Biochemist: The target is hemerythrin from Pseudomonadota: MKPSENPAPIWSDSLLLGHAAIDGEHEQLAELIERMRRAAAPEMAQALDAVLQHAASHFAAENELMRATAFPPRDCHISEHEAVLSTLRGVRARLERGEFKVARRVADELAAWFPPHVQHLDSALTHWLCKLQHGAKPVVLRVGRKSEAALAC

The starting minibinder is: MSRLEEIRERLDNLARDVLHHVRLQDVADDGDTPKDERFREALRRFEAQLPSFAYQVLDEDPDGEIDRDELMKLLSEMREKFIKRFREL

In silico complex, binder last:
């Protein structure tokens, strides 16, 4: 099996969400995933460790933002973060036993996973954060005297 | 781009996120989980996010520009597209 000599880059401006800290973390993570995708066998453990360390830190910061602001879909988002980290840690253990191919495969799957994760889950989070920062009033889930709010068709 | 076209793109990203997330988890798995079981898990994850997605879209539309029947129809269409896409793998 041979890697693509010029794989499409993960990072593009279409992944910018407009939140400077999150965008910076996302660009760094994308660079680390790309480095891992191209890593040779002797460098794979270091490359995976860099991805894992950055992802763990970045996900923890996002999870805290979600909890602190009571972001409504936070449970699904946090669960996805936890599952990704669990997968990476499992692959790291297999790499330590010499399973280089599984580490390369997880790098490719991370690269495929990251853009839609940013464009769906993180986009929803940054929209929520922006709404709170600019004083937009959240929709009250139970509006006053009508129990048949906008949810009734 | 219209509001419904934007919402369709966001929903497609949700579907791709779910699909790739399941594939990512499969890398660390022992490799013996049947394809049908993976499909059911993926579909369950996609469907579980639809109510929250719908509420968020409506919360972002305080002026009521989005037709709620059109939104529900779009969610149903994307569910069918997700099922078809997975079976073609």
């Amino acid at each position: 099996m041979k890697p693509s000599e010029n794989p499409a880059p993960i990072w593009s401006d279409s992944l910018l969400l407009g939140h400077a800290a999150i965008d910076g973390e996302h660009e760094q993570l994308a660079e680390l995933i790309e480095r891992m995708r191209r890593a040779a066998a002797p460098e794979m453990a270091q490359a995976l460790d860099a991805v894992l360390q950055h992802a763990a830190s970045h996900f923890a910061a996002e999870n805290e933002l979600m909890r602190a602001t009571a972001f409504p879909p936070r449970d699904c988002h946090i669960s996805e973060h936890e599952a990704v980290l669990s997968t990476l840690r499992g692959v790291r253990a297999r790499l330590e036993r010499g399973e280089f191919k599984v580490a390369r495969r997880v790098a490719d799957e991370l690269a495929a996973w990251f853009p839609p994760h940013v464009q769906h889950l993180d986009s929803a989070l940054t929209h929520w954060l922006c709404k709170l920062q600019h004083g937009a009033k959240p929709v009250v889930l139970r509006v006053g005297r009508k129990s048949e709010a906008a949810l009734a068709c | 781009m219209s509001r419904l076209e934007e919402i369709r793109e966001r929903l497609d990203n949700l579907a791709r996120d779910v699909l790739h997330h399941v594939r990512l988890q499969d890398v660390a798995d022992d490799g013996d989980t049947p394809k049908d079981e993976r499909f059911r898990e993926a579909l369950r994850r996609f469907e579980a996010q639809l109510p929250s997605f719908a509420y968020q879209v409506l919360d972002e539309d305080p002026d009521g520009e989005i037709d709620r029947d059109e939104l529900m129809k779009l969610l149903s269409e994307m569910r069918e597209k997700f099922i078809k896409r997975f079976r073609e793998l």

Structural biologist: Every structure and outcome here is computed by a model, not measured.

Biochemist: The first trial makes D17E and Q49F in the binder. Asp17 hydrogen-bonds to target Trp113 and touches Pro116, near the like-charged Glu80. Gln49 touches target Cys76 and hydrogen-bonds to His120. What happens?

Structural biologist: Predicted affinity rises, and this becomes the template, the design that further trials build on. Glu17 adds a hydrogen bond to target His117 and reaches Leu121, while Phe49 lies against Cys76, His77, Glu80 and Leu121. Longer reach and a buried ring could both help.

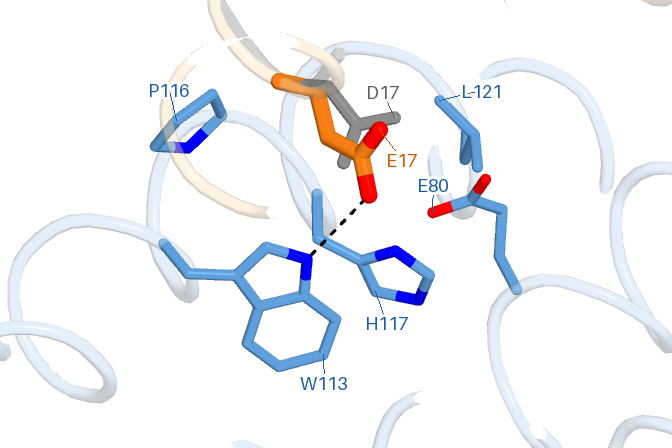
D17E beside target Glu80, Trp113, Pro116, His117 and Leu121, with the old side chain gray, the new one orange and target residues blue. The close-ups each come from a single predicted structure, whose polar contacts are dashed; the text counts only contacts that most of the models share.

Biochemist: What about L24Y? Leu24, in the binder's first helix, rests on target Glu109 and Leu110.

Structural biologist: Predicted binding is greatly reduced, and the model cannot place the binder with confidence. Tyrosine may be too bulky here.

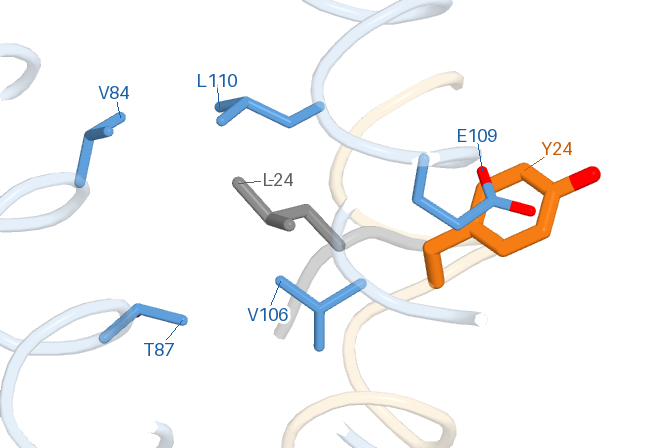
L24Y laid onto the template's pose, near target Val84, Thr87, Glu109 and Leu110.

Biochemist: And L24N at that position, with R23G? Binder Arg23 only grazes target Glu109.

Structural biologist: This is a far poorer predicted binder, again with no reliable placement. Asparagine gives up a hydrophobic side chain and glycine can loosen a helix, so either could be responsible.

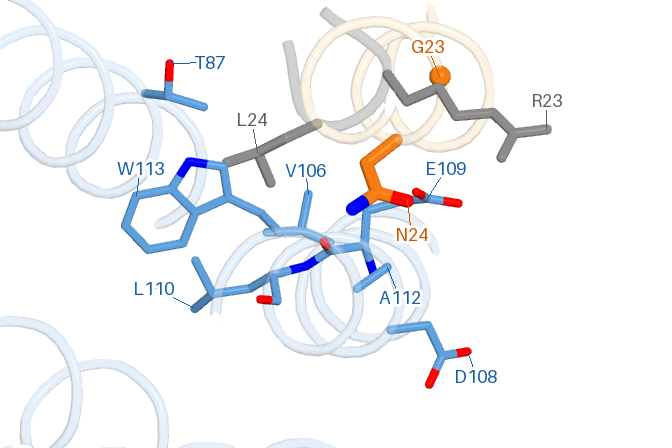
L24N and R23G laid onto the template's pose, near target Glu109, Leu110 and Trp113.

Biochemist: Next is H21Q. His21 hydrogen-bonds to target Glu80 and packs against it, Ala83, Val84 and Trp113.

Structural biologist: Predicted affinity falls. Gln21 keeps the hydrogen bond but not the ring's packing, which may account for the drop.

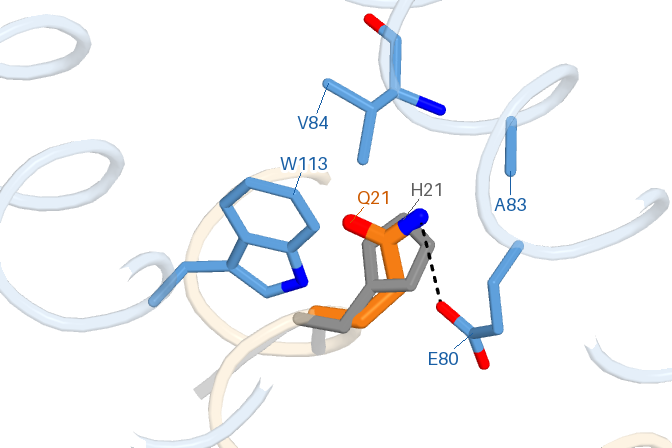
H21Q with target Glu80, Ala83, Val84 and Trp113.

Biochemist: How does A28I fare? Ala28 makes a backbone hydrogen bond to target Arg94.

Structural biologist: It is less likely to bind, by the model. Ile28 keeps that bond and adds packing on target Gly90, Val91 and Arg94, but binder His20 loses target Pro116 and binder His21 loses target Trp113. Those losses may outweigh the gain in this template.

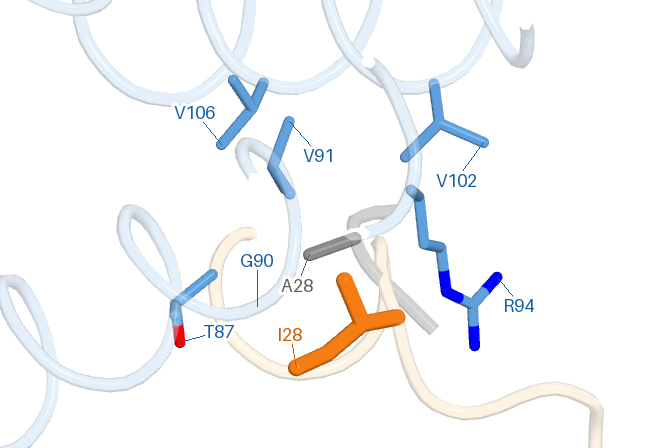
A28I with target Gly90, Val91 and Arg94.

Biochemist: Take L24F with Q25I. Leu24 sits on target Glu109 and Leu110, and Gln25 brushes Ala83 and Thr87.

Structural biologist: Predicted affinity falls sharply, and no dependable pose emerges. Q25I may contribute, but every design replacing Leu24 has lost its pose, suggesting that the site needs leucine's shape as well as its hydrophobicity.

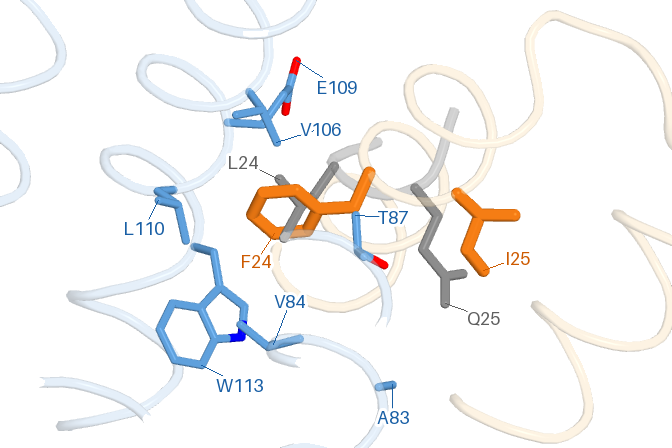
L24F and Q25I with target Ala83, Thr87, Glu109 and Leu110.

Biochemist: In the binder's second helix, what do A48L and F49Y do? Ala48 skims target Cys76, and Phe49 contacts Cys76, His77, Glu80 and Leu121.

Structural biologist: They make a much poorer predicted binder. Leu48 gains nothing, and Tyr49 hydrogen-bonds to target Glu80 but leaves the other residues. The hydroxyl may pull the ring from its seat, though neither substitution is isolated.

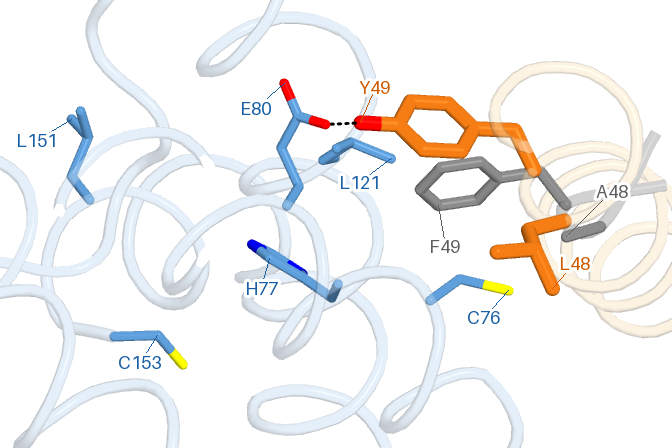
F49Y and A48L with target Cys76, His77, Glu80 and Leu121.

Biochemist: Now H21Q comes with Q56M and E70Q. His21 bonds to and packs around target Glu80, Gln56 hydrogen-bonds to the backbone of target Ala124, and binder Glu70 has no lasting contact.

Structural biologist: Predicted binding is improved, and all three enter the template. Met56 settles on target Pro72, Pro73 and Trp128, Gln21 bonds to Glu80, and Gln70 stays clear. Binder Arg45 also gains a bond to the backbone of target Ser79. Since H21Q alone was unfavorable, methionine's nonpolar packing is a plausible cause, but it is not separated from E70Q.

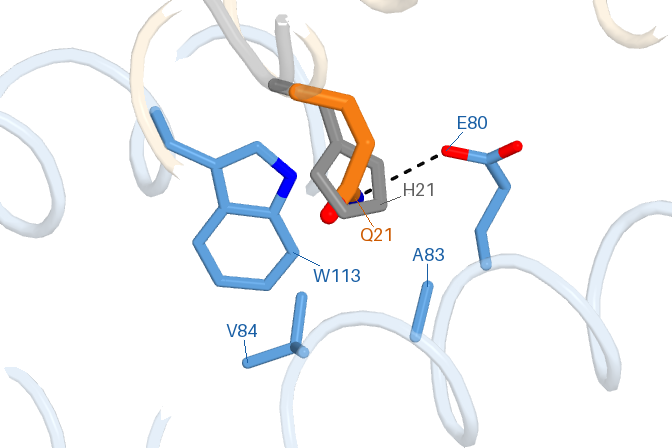
H21Q with target Glu80, Ala83, Val84 and Trp113.

Biochemist: What of S52F? Ser52 touches target Pro73.

Structural biologist: Predicted binding is essentially unchanged, so the template stays. Phe52 spreads over target Phe71, Pro72, Pro73, Ala124 and Trp128, but the binder shifts and its Gln21 loses the bond to target Glu80. Gains and losses may cancel.

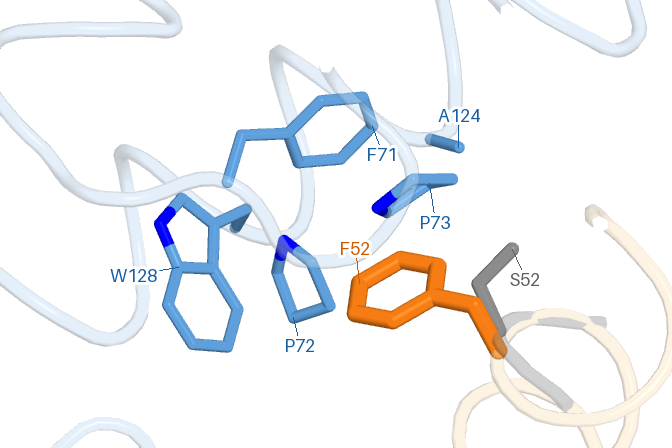
S52F with target Phe71, Pro72, Pro73 and Trp128, the old binder laid onto the new pose.

Biochemist: Consider N13L, E17Q and M56I. Asn13 touches target His120, Glu17 bonds to Trp113 and His117, and Met56 covers Pro72, Pro73 and Trp128.

Structural biologist: Predicted affinity falls. Leu13 moves to target Pro116 and Gln119, and Ile56 keeps methionine's partners while adding Phe71. Gln17 removes the like-charge pairing with target Glu80 but loses the Trp113 bond. That bond may matter more, though any of the substitutions could be at fault.

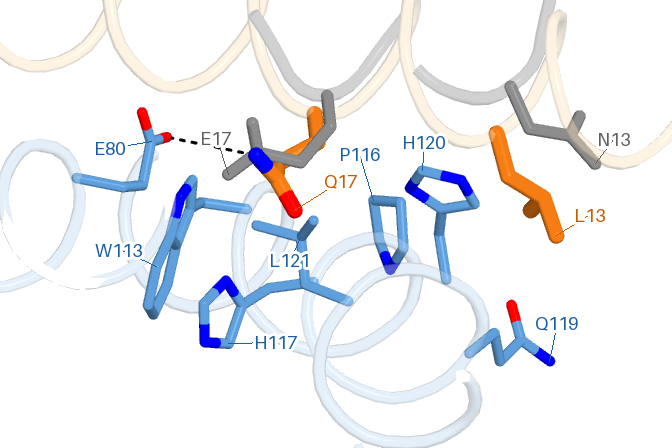
E17Q and N13L with target Glu80, Trp113, His117 and His120.

Biochemist: And L14A, E17D and F49W? Leu14 lightly meets target Leu121, Glu17 bonds to Trp113 and His117, and Phe49 lies on Cys76, Glu80 and Leu121.

Structural biologist: The result is a poorer predicted binder. Ala14 still grazes target Leu121, and Asp17 keeps its bonds but no longer packs on His117. Trp49 reaches target Pro73, while binder Met56 loses both Pro73 and Trp128, so the larger ring may be displacing a useful contact.

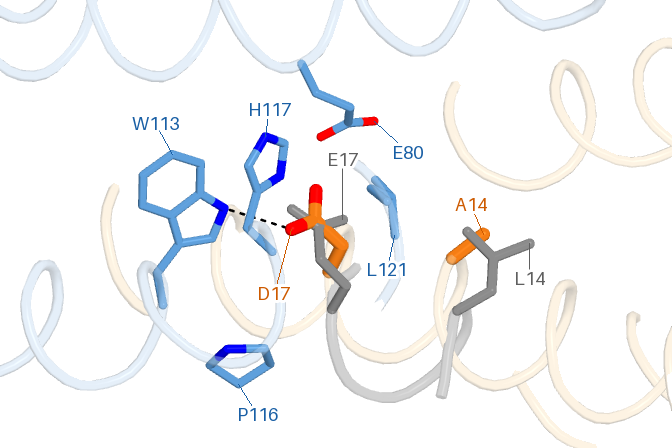
E17D and L14A with target Glu80, Trp113, His117 and Leu121.

Biochemist: How about A48T with D59S? Ala48 is just within reach of target Cys76, and Asp59 forms a salt bridge with Lys131.

Structural biologist: Predicted binding is strongly reduced. Neither new residue holds a contact, and binder Met56 loses target Trp128. The missing charge pair is a likely cause, although threonine also suits a helix less well than alanine.

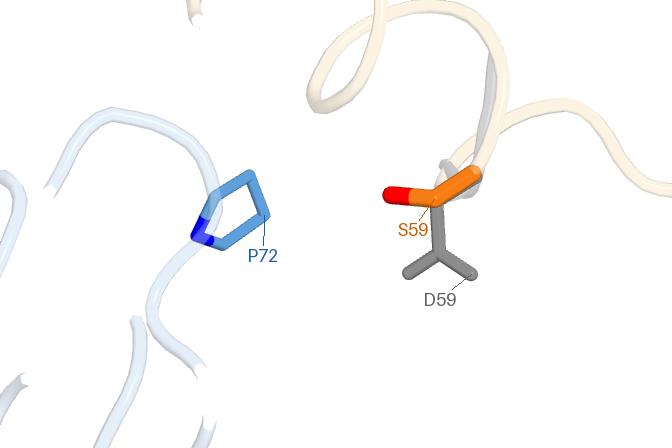
D59S near target Pro72, the old binder laid onto the new pose.

Biochemist: Next comes R45N. Arg45 hydrogen-bonds to the side chain and backbone of target Ser79 and forms a salt bridge with Glu80.

Structural biologist: By the model, this is much less likely to bind. Asn45, short and neutral, holds none of those contacts, and binder Glu17 loses its bond to target His117. Arginine's charge may also help Glu17 tolerate the nearby target Glu80.

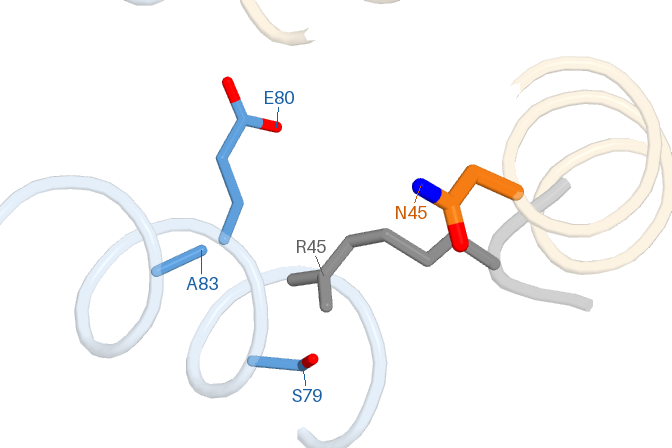
R45N with target Ser79, Glu80 and Ala83.

Biochemist: What follows from Q21A and F49T? Gln21 bonds to target Glu80, and Phe49 packs on Cys76, Glu80 and Leu121.

Structural biologist: Predicted affinity falls a long way. Ala21 cannot make that bond, Thr49 retains only target Cys76, and binder Met56 slips off target Pro72 and Trp128. Together the small side chains probably leave the area around target Glu80 underfilled.

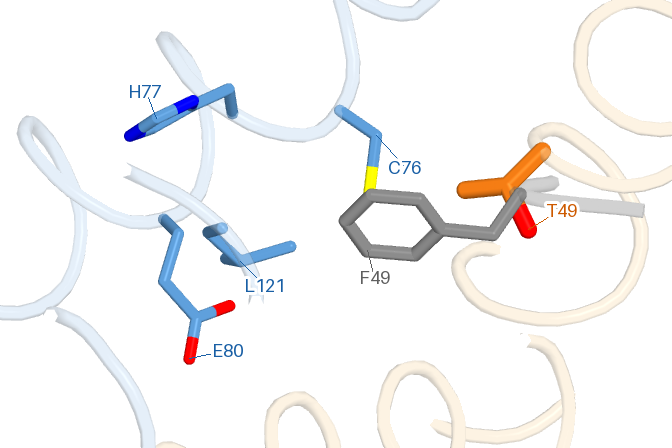
F49T with target Cys76, His77, Glu80 and Leu121.

Biochemist: What does A28I do on the present template? Ala28 still has its backbone bond to target Arg94.

Structural biologist: Here predicted affinity rises, and Ile28 joins the template. It meets target Gly90, Val91 and Arg94 just as before, so its own contacts don't explain the reversal. Binder Arg10 and Leu14 now engage target His120, and the template has since gained Gln21, Met56 and Gln70. The effect seems to depend on that background.

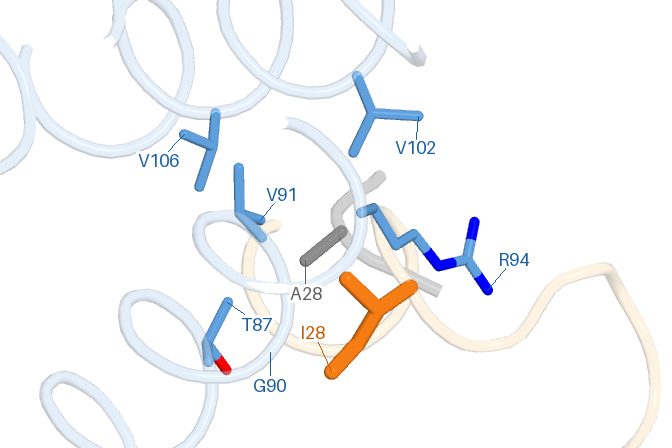
A28I with target Gly90, Val91 and Arg94.

Biochemist: And N13G? Asn13 now makes only glancing contact with target Pro116, Gln119 and His120.

Structural biologist: That gives a better predicted binder, which becomes the template. Gly13 just skims target His120, and binder Arg10 and Leu14 lose their hold on it. The contacts offer no clear explanation.

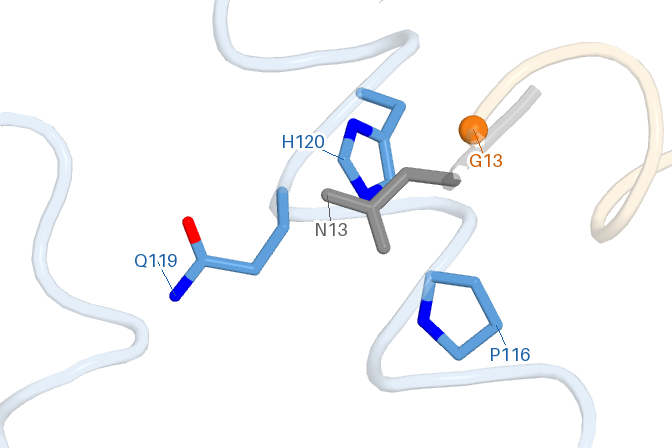
N13G with target Pro116, Gln119 and His120.

Biochemist: What about A54G? Binder Ala54 has no regular partner on the target.

Structural biologist: Predicted binding stays about the same, and the template is kept. Gly54 makes no steady contact either, as fits a position outside the interface.

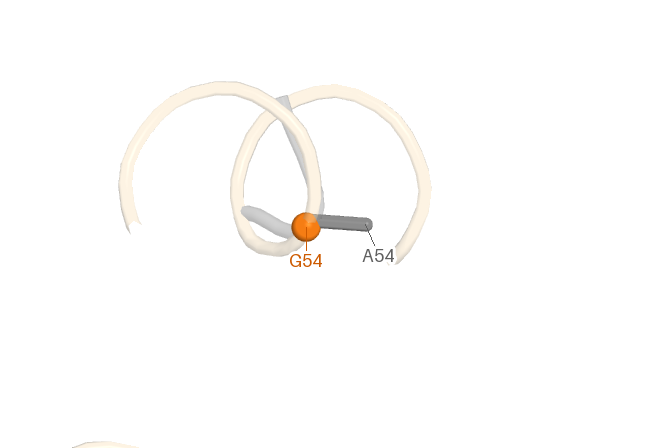
A54G, with no target residue close enough to draw.

Biochemist: Which design is best overall?

Structural biologist: The template carrying N13G, D17E, H21Q, A28I, Q49F, Q56M and E70Q. It is a far better predicted binder than the start, with a confidently modelled interface. Its sequence is: MSRLEEIRERLDGLAREVLHQVRLQDVIDDGDTPKDERFREALRRFEAFLPSFAYMVLDEDPDGEIDRDQLMKLLSEMREKFIKRFREL

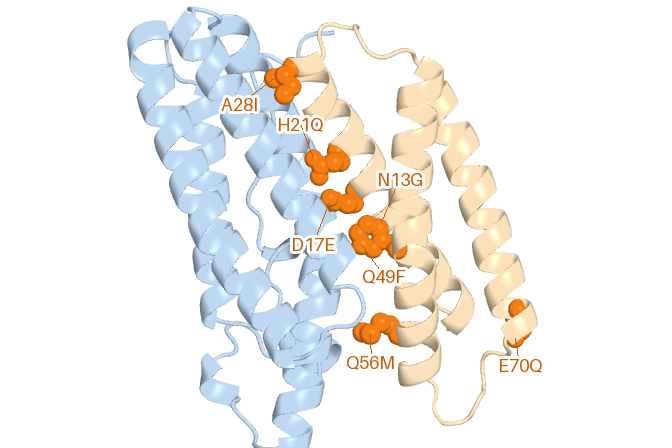
The whole final complex, target pale blue and binder pale orange, with side chains that differ from the start as orange spheres.

Biochemist: So what does this target want from a binder?

Structural biologist: On the binder's first helix, the predictions favor leucine at 24 against target Glu109, Leu110 and Trp113, glutamate at 17 bonding to Trp113 and His117, and a hydrogen-bonding residue at 21 facing Glu80. Glycine suits 13, and isoleucine suits 28, though only in the later background.

On the second helix, they favor arginine at 45 for target Ser79 and Glu80, phenylalanine at 49 between Cys76 and Leu121, methionine at 56 over Pro72, Pro73 and Trp128, and aspartate at 59 opposite Lys131. The evidence for Arg45 and Leu24 is the most direct, since each was replaced alone. The predictions argue against aromatic or polar residues at 24, replacing Phe49, and removing the charges at 45 or 59. Extra bulk that adds contacts, as at 52, need not improve predicted binding.